# Mutating an antibody against a DUF1330 protein

The binder covers a patch of helices and neighbouring strands on a DUF1330 domain-containing protein from Alphaproteobacteria, a surface that mixes hydrophobic and charged side chains. Every structure here is predicted, and every verdict on binding is drawn from those models, with nothing measured.

Target: MSFVLVDILPLKPGATLEEAVAYFDGLKPVFERHGLQRLDQPLRAEKALRGAVPANLVNLFQTADPESSLKGMSEDPEYQSQMARRDQLFDLEQATILLTARMS

Starting antibody Fv: VH: QVQLVQSGAEVKKPGASVKVSCKASGYTLTNYDIHWVRQAPGQGLEWMGYIKPHNGETKYHQNFKDRVTMTRDTSISTAYMELSRLRSDDTAVYYCARDAFIWPFPYGMDYWGQGTTVTVSS VL: DIVMSQSPSSLSASVGDRVTITCKSSQSTSSNNNISIIVAWYQQKPGKSPKLLIYWNDKLESGVPDRFSGSGSGTDFTLTISSLQPEDFATYYCQQYFGGATFGQGTKLEIK

Structure prediction before any mutation:
């Protein structure tokens, strides 16, 4: 069974998409050791066709064990060392993160 | 070994302020949010708010927003909660708790301080 | 604001009994909000700090006996103790993280 973590991330004022993508690229070894694999290139939100979900960057991460992956990320010293940079780039209070499962 | 050690009991008069400290050890304070939760005698747990120690950002429950200030001093791994304009119904045990829920990863408050009894009486 | 309502507010039970405590969120559903809600459960003994039992609705915290289990989805959540032990007589709280933290009012479990 595989799951897809869907990150819908608004940026803070002054942050750029290039900086946000670089943040995730720099954490690739950390994501991978916790079983998270980015499915494709990151997605830029172009237009809200309906709804009011704040979004600038959308990431899709696959994992076989989402609890283990998320807990491992949260406890990882390298991830933790990047929290200030994360908070500088992303408006986390307005972010939407979904854990999804592939339908059979 | 993770510990949260709080300052000692306080007796205050109505109208005064109290500032409770919460010293973290066994982990890096700035890696986890700190929540403040109180419990009046014989009552349930009441969430007051949190602070993000890495940047000082706070969120307060609306019932406390006008009277509570949460701060931290990262150089001594300590979080603080100050409650002003005390009333007799502020008599409670005040807890700090580490939130293992590092945004956005849901977990729970995995370590709690021992509690600080604040008594507000005339 | 979200209210977490626990039921029952108190109960008496005997060692060996199966106990179920429920917790209901007042959050008006959209299906997306209900899917994203995460509940934790805590045990508190008199004079002690709360102890985390269950996180992410149904996951046991390290060191918690497997007689404790969590279940539920949407707005309705359940803590079950499959066979009560003497050390399980305590007050239990649910908690959700939407918009901060919100605790239920507590369920006091007493020895019969």
């Amino acid at each position: 069974m595989s799951f897809v973590l869907v990150d819908i991330l608004p940026l803070k004022p002054g942050a750029t998409l290039e900086e946000a993508v670089a943040y995730f690229d720099g954490l690739k070894p950390v994501f991978e050791r916790h079983g998270l694999q980015r499915l494709d290139q990151p997605l830029r939100a172009e237009k809200a066709l309906r709804g009011a979900v704040p979004a600038n960057l959308v990431n899709l991460f696959q994992t076989a064990d989402p609890e283990s992956s998320l807990k491992g990320m949260s406890e990882d010293p390298e991830y933790q060392s990047q929290m200030a940079r994360r908070d500088q780039l992303f408006d986390l209070e307005q972010a939407t993160i979904l854990l999804t499962a592939r339908m059979s | 070994q993770v510990q949260l050690v709080q300052s000692g009991a306080e007796v205050k008069k109505p109208g005064a302020s109290v500032k409770v400290s919460c010293k973290a050890s066994g982990y890096t304070l700035t890696n986890y949010d700190i929540h403040w939760v109180r419990q009046a005698p014989g009552q349930g747990l009441e969430w007051m708010g949190y602070i993000k120690p890495h940047n000082g950002e706070t969120k307060y429950h609306q019932n406390f927003k006008d009277r509570v200030t949460m701060t931290r001093d990262t150089s001594i791994s300590t979080a603080y909660m100050e409650l002003s304009r005390l009333r007799s119904d502020d008599t409670a045990v005040y807890y700090c708790a580490r939130d293992a829920f590092i945004w956005p990863f849901p977990y729970g408050m995995d370590y709690w301080g021992q509690g600080t009894t604040v008594t507000v009486s005339s | 604001d979200i209210v977490m309502s626990q039921s029952p507010s108190s109960l008496s039970a005997s060692v060996g009994d199966r106990v179920t405590i429920t917790c209901k969120s007042s959050q008006s559903t959209s299906s997306n909000n209900n899917i994203s809600i995460i509940v934790a459960w805590y045990q508190q003994k008199p004079g002690k700090s709360p102890k985390l039992l269950i996180y992410w609705n149904d996951k046991l915290e390290s060191g918690v006996p497997d007689r404790f289990s969590g279940s539920g989805s949407g707005t309705d959540f359940t803590l079950t103790i499959s066979s009560l032990q003497p050390e399980d007589f305590a007050t239990y709280y649910c908690q959700q993280y939407f918009g901060g933290a919100t605790f239920g009012q507590g369920t006091k479990l007493e020895i019969k």

Binder residues are labelled heavy or light, and numbering runs sequentially along each chain. Each variant is built on and compared with the reference, the best design so far. Mutations carry forward only where stated.

## Variant 1: heavy W103Y

Heavy W103, in CDR-H3, lies against target R86, L92 and I97, its backbone hydrogen-bonded to R86. What does a smaller aromatic do?

Result: Predicted binding is about the same. Tyrosine touches target L92 and bonds to its backbone, perhaps offsetting the lost contacts.

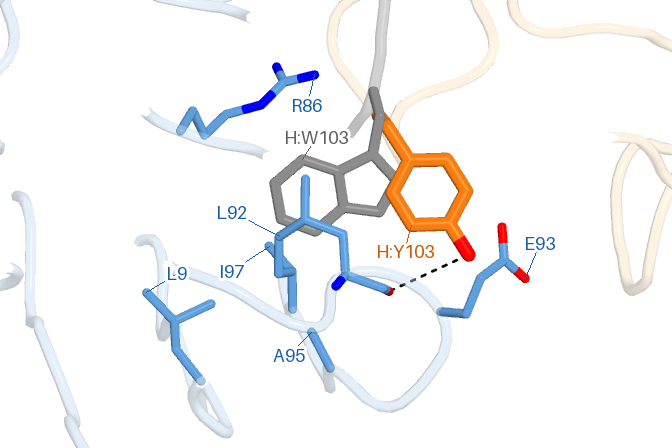
Heavy W103Y, with the old side chain gray, the new one orange and target residues, including R86, L92 and I97, blue. Dashes in these pictures mark polar contacts in a single prediction; a bond that most other predictions lack is treated as absent in the text.

## Variant 2: heavy N31Y

Heavy N31, in CDR-H1, touches and hydrogen-bonds to target Q80. How does tyrosine compare?

Result: The variant ties in silico. The ring rests on target Q80 and M83, apparently an even trade of hydrogen bonding for packing.

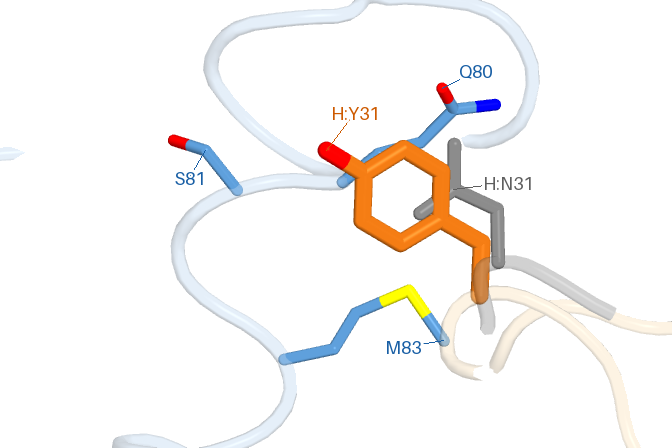
Heavy N31Y beside target Q80, S81 and M83.

## Variant 3: light Y55H and W56R

Light Y55, in the framework, hydrogen-bonds to target E67, while light W56, in CDR-L2, covers target P66, E67 and L70. What happens with histidine and arginine?

Result: This is a far poorer predicted binder. The model cannot place it reliably, so its contacts are unknown. Lost aromatic surface is a plausible cause, but neither mutation is tested alone.

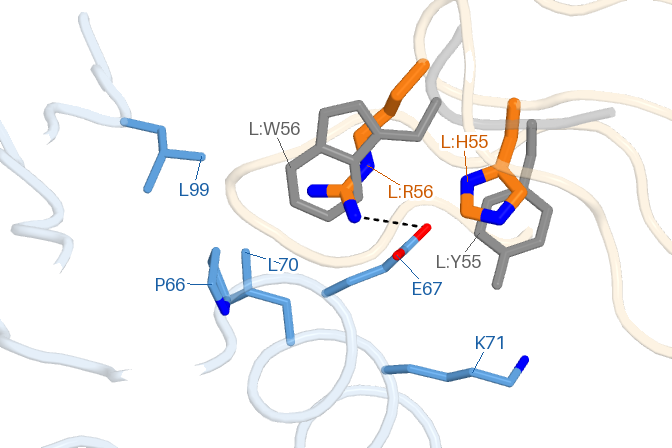
Light Y55H and W56R with target P66, E67, L70 and K71.

## Variant 4: heavy T30A

Heavy T30, in CDR-H1, only grazes target M83. Does trimming it matter?

Result: Expected affinity hardly moves. Alanine grazes the same residue, suggesting that this position contributes little.

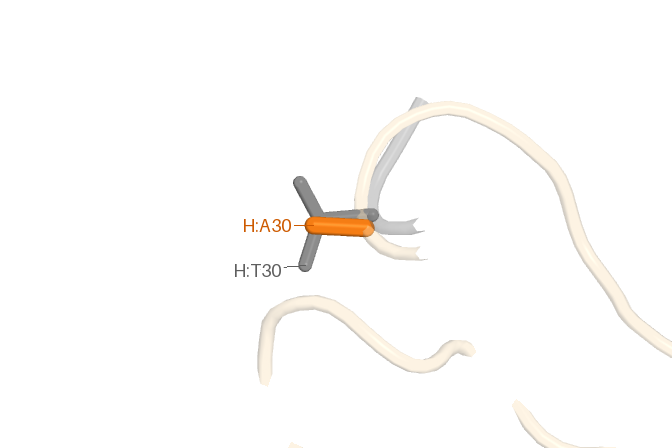
Close-up of heavy T30A.

## Variant 5: heavy W103Y and P104V

Heavy W103 contacts target R86, L92 and I97, and its CDR-H3 neighbour P104 also meets I97. What does changing both do?

Result: The pair is expected neither to help nor to hurt. Tyrosine bonds to target D7 and touches Y79 and L92, while valine reaches target L70 and I97. Gains and losses seem to balance.

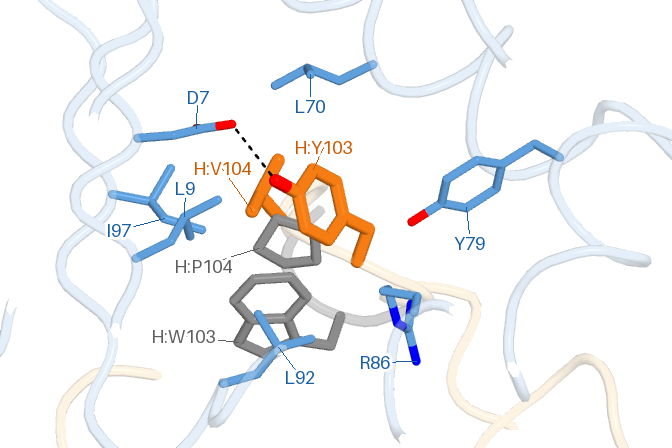
Heavy W103Y and P104V among target D7, L70, Y79, L92 and I97.

## Variant 6: heavy I102T and P104Y

In CDR-H3, heavy I102 sits against target S74 and M83, and heavy P104 against target I97. How do hydroxyl-bearing replacements fare?

Result: The variant outperforms in silico and becomes the reference. Threonine only brushes target S74, but tyrosine hydrogen-bonds to target D7 and lies against D7 and I97. Heavy W103 also gains contact with target F24. A polar partner for the aspartate may explain the gain, though the mutations' effects cannot be separated.

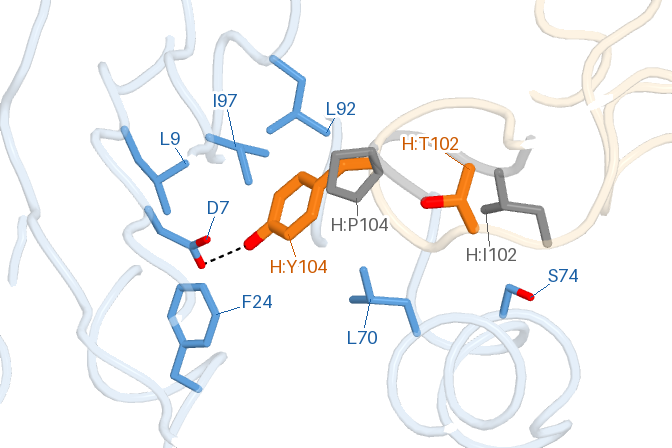
Heavy I102T and P104Y with target D7, F24, S74 and I97.

## Variant 7: heavy W103Y

Heavy W103 now nestles among target F24, F31, M73 and Y79. How does tyrosine do in this setting?

Result: The model finds no real difference. Tyrosine settles on target L92 instead, so this loop seems to accommodate either ring.

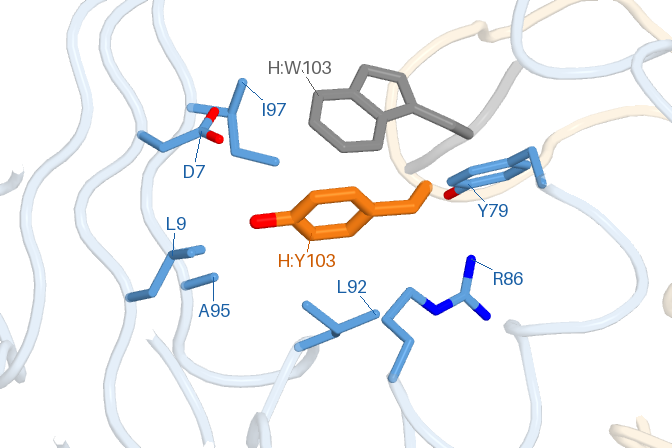
Heavy W103Y near target Y79, R86 and L92.

## Variant 8: heavy N55K

Heavy N55, in CDR-H2, lightly touches target D87. What does a positive charge do here?

Result: The mutation is expected to reduce affinity. Lysine merely skims target Q88, heavy H54 loses its packing and hydrogen bond with target D87, and light Y55 loses its bond to target E67. The longer side chain may shift the binder.

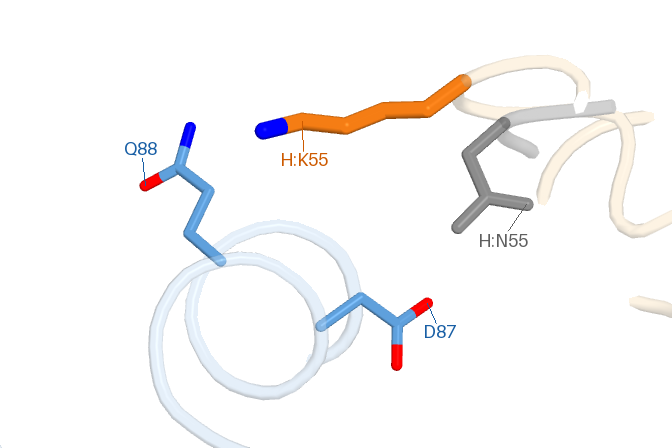
Heavy N55K beside target D87 and Q88.

## Variant 9: light Y97G

Light Y97, in CDR-L3, has no consistent contact with the target. What follows from removing its side chain?

Result: By the model, this variant is more likely to bind, and it becomes the reference. Glycine makes no consistent contact either. Heavy H54 gains packing against target M83, while heavy E57 nears the like-charged target D87. Any benefit seems indirect, and the contacts do not clearly explain it.

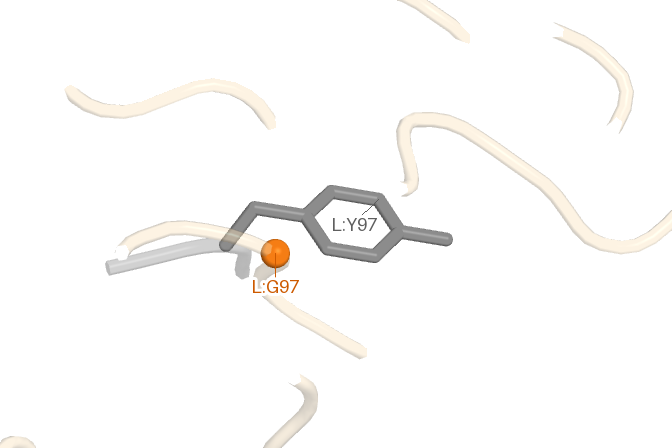
Close-up of light Y97G.

## Variant 10: heavy W103L and light I35D

Heavy W103 now only brushes target D7, Y79, R86, L92 and I97, and light I35, in CDR-L1, grazes target L98. How do leucine and aspartate compare?

Result: Together they are expected to hurt. Leucine fits against target R86, L92 and I97, while aspartate finds no lasting partner. Either the missing ring or the unpaired charge could be responsible.

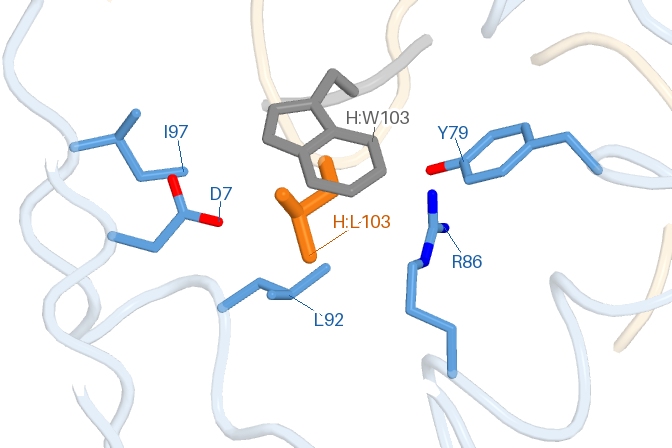
Heavy W103L with target R86, L92 and I97.

## Variant 11: heavy W103Y and Y107L

Heavy W103 still has only those glancing contacts, and heavy Y107, also in CDR-H3, no longer holds target K71 as it does in the starting design. What do tyrosine and leucine bring?

Result: The pair gives a better predicted binder and is carried forward. Heavy Y103 rests on target R86 and L92, while leucine has no stable contact. Heavy Y32 bonds to target Q80, and heavy T102 touches target M83 and bonds through its backbone to target S74. The loop may sit better, but neither mutation alone can take the credit.

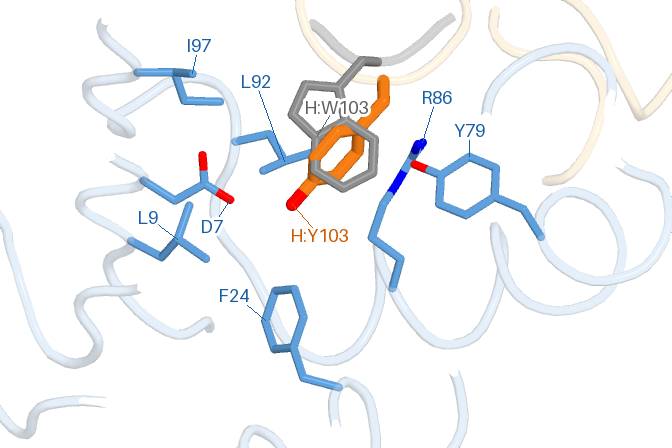
Heavy W103Y among target D7, R86, L92 and I97.

## Variant 12: heavy Y104V

Heavy Y104 now lies against target L70 and I97. What does a compact, branched side chain do?

Result: Valine is expected to enhance affinity and joins the reference. It keeps only the contact with target L70, but heavy T102 gains packing against target Y79 and a hydrogen bond to target R86. Less bulk probably lets this version of the loop settle closer.

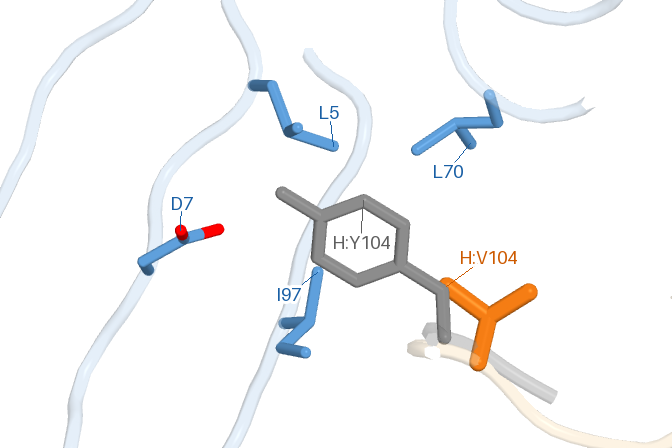
Heavy Y104V near target L5, D7, L70 and I97.

## Variant 13: heavy F101R

Heavy F101, in CDR-H3, leans on target L70 and K71. How does arginine fare?

Result: The variant underperforms in silico by a wide margin. Arginine just brushes target S74, and heavy H54 loses contact with target A84. New packing by heavy V104 and L107 apparently cannot replace the ring's hydrophobic fit.

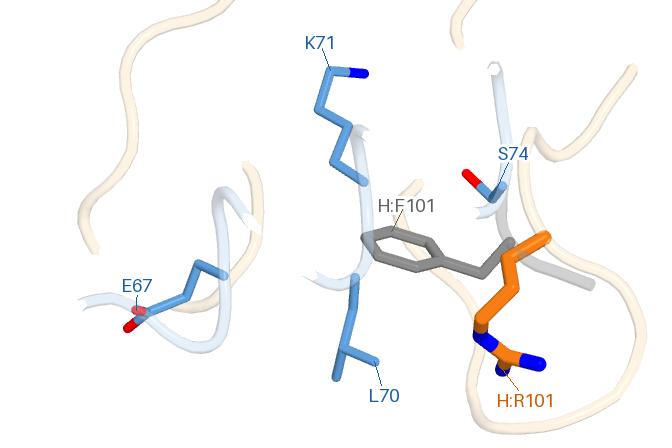
Heavy F101R with target L70, K71 and S74.

## Variant 14: heavy F101Q

The reference retains heavy F101 against target L70 and K71. What about uncharged glutamine?

Result: Binding is far less likely, by the model. Glutamine instead touches target M83 and bonds to R86, while heavy Y32 and T102 lose their bonds to target Q80 and S74. Both polar replacements fare badly, which points to lost hydrophobic packing more than to charge.

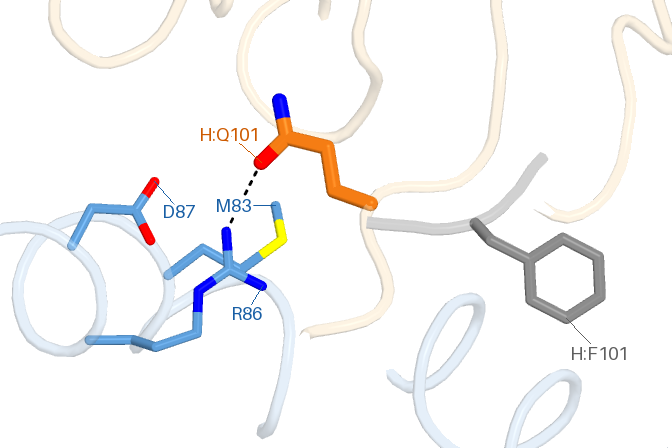
Heavy F101Q near target M83, R86 and D87, with the old binder overlaid on the new pose.

## Variant 15: heavy K52E

Heavy K52, in CDR-H2, sits near target R86, which is also positive. What does reversing its charge do?

Result: The reversal is expected to hurt. Glutamate lies near the negative target D87, and heavy K59 loses its salt bridge to target E93, although heavy N55 gains a bond to target D87. One repulsion seems to replace another.

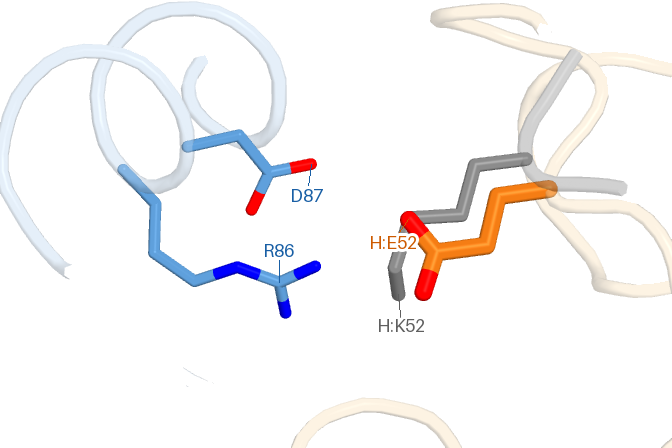
Heavy K52E beside target R86 and D87.

## Variant 16: heavy Y103W

Heavy Y103 hydrogen-bonds to target D7 and fits against D7, R86, L92 and I97. What happens when tryptophan returns?

Result: It is expected to reduce affinity sharply. Tryptophan also bonds to target D7 but lodges among L5, F31, L70, M73, Y79 and L92. Heavy F101 loses its hold on target L70 and K71, and heavy Y32 its bond to target Q80. The larger ring, tolerated in earlier loops, appears to displace its neighbours in this one.

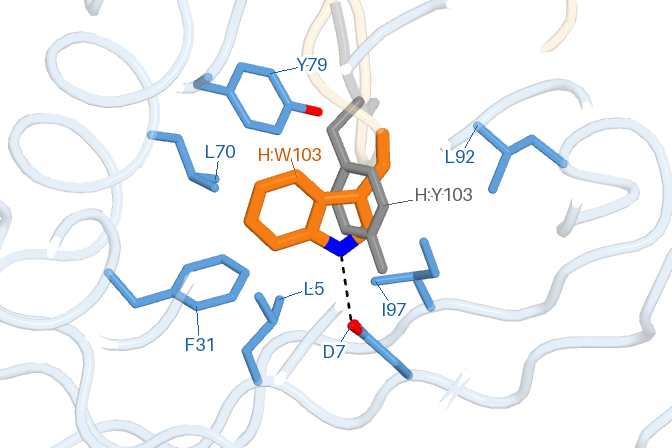
Heavy Y103W among target L5, D7, F31, L70, Y79 and L92.

## The final design

Variant 12 is the best overall and a far better predicted binder than the start. It carries heavy I102T, W103Y, P104V and Y107L with light Y97G, and its interface is modelled with confidence.

Final sequence: VH: QVQLVQSGAEVKKPGASVKVSCKASGYTLTNYDIHWVRQAPGQGLEWMGYIKPHNGETKYHQNFKDRVTMTRDTSISTAYMELSRLRSDDTAVYYCARDAFTYVFPLGMDYWGQGTTVTVSS VL: DIVMSQSPSSLSASVGDRVTITCKSSQSTSSNNNISIIVAWYQQKPGKSPKLLIYWNDKLESGVPDRFSGSGSGTDFTLTISSLQPEDFATYYCQQGFGGATFGQGTKLEIK

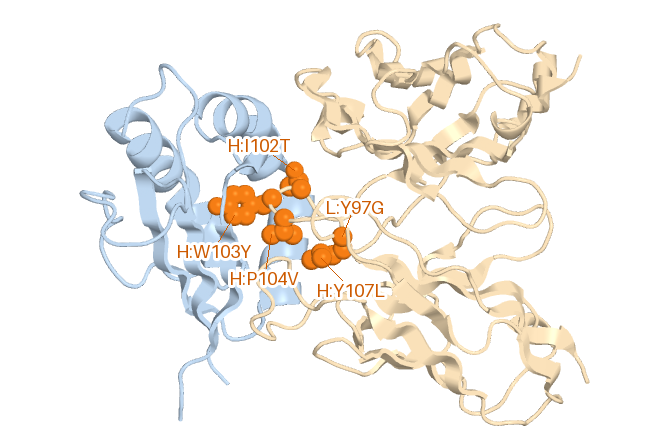
The final complex, with the target pale blue, the binder pale orange and side chains that differ from the start as orange spheres.

## What this target wants

The predictions favor a CDR-H3 whose residues fit together. Heavy 101 suits a hydrophobic ring against target L70 and K71. A small polar threonine at heavy 102 bonds to target S74 and R86, tyrosine at heavy 103 bonds to target D7 while covering L92 and I97, and compact valine at heavy 104 meets target L70. Context matters, since those last two residues bring no predicted gain in the starting design.

Around this loop, the models favor keeping aromatic light Y55 and W56 by target E67, and preserving the polar links from heavy N31 and Y32 to target Q80, heavy H54 to target D87, and heavy K59 to target E93.

They disfavor polar replacements at heavy 101, extra bulk at heavy 103 or 104 in the final loop, and lysine at heavy 55 or glutamate at heavy 52, where a seemingly complementary charge costs contacts elsewhere.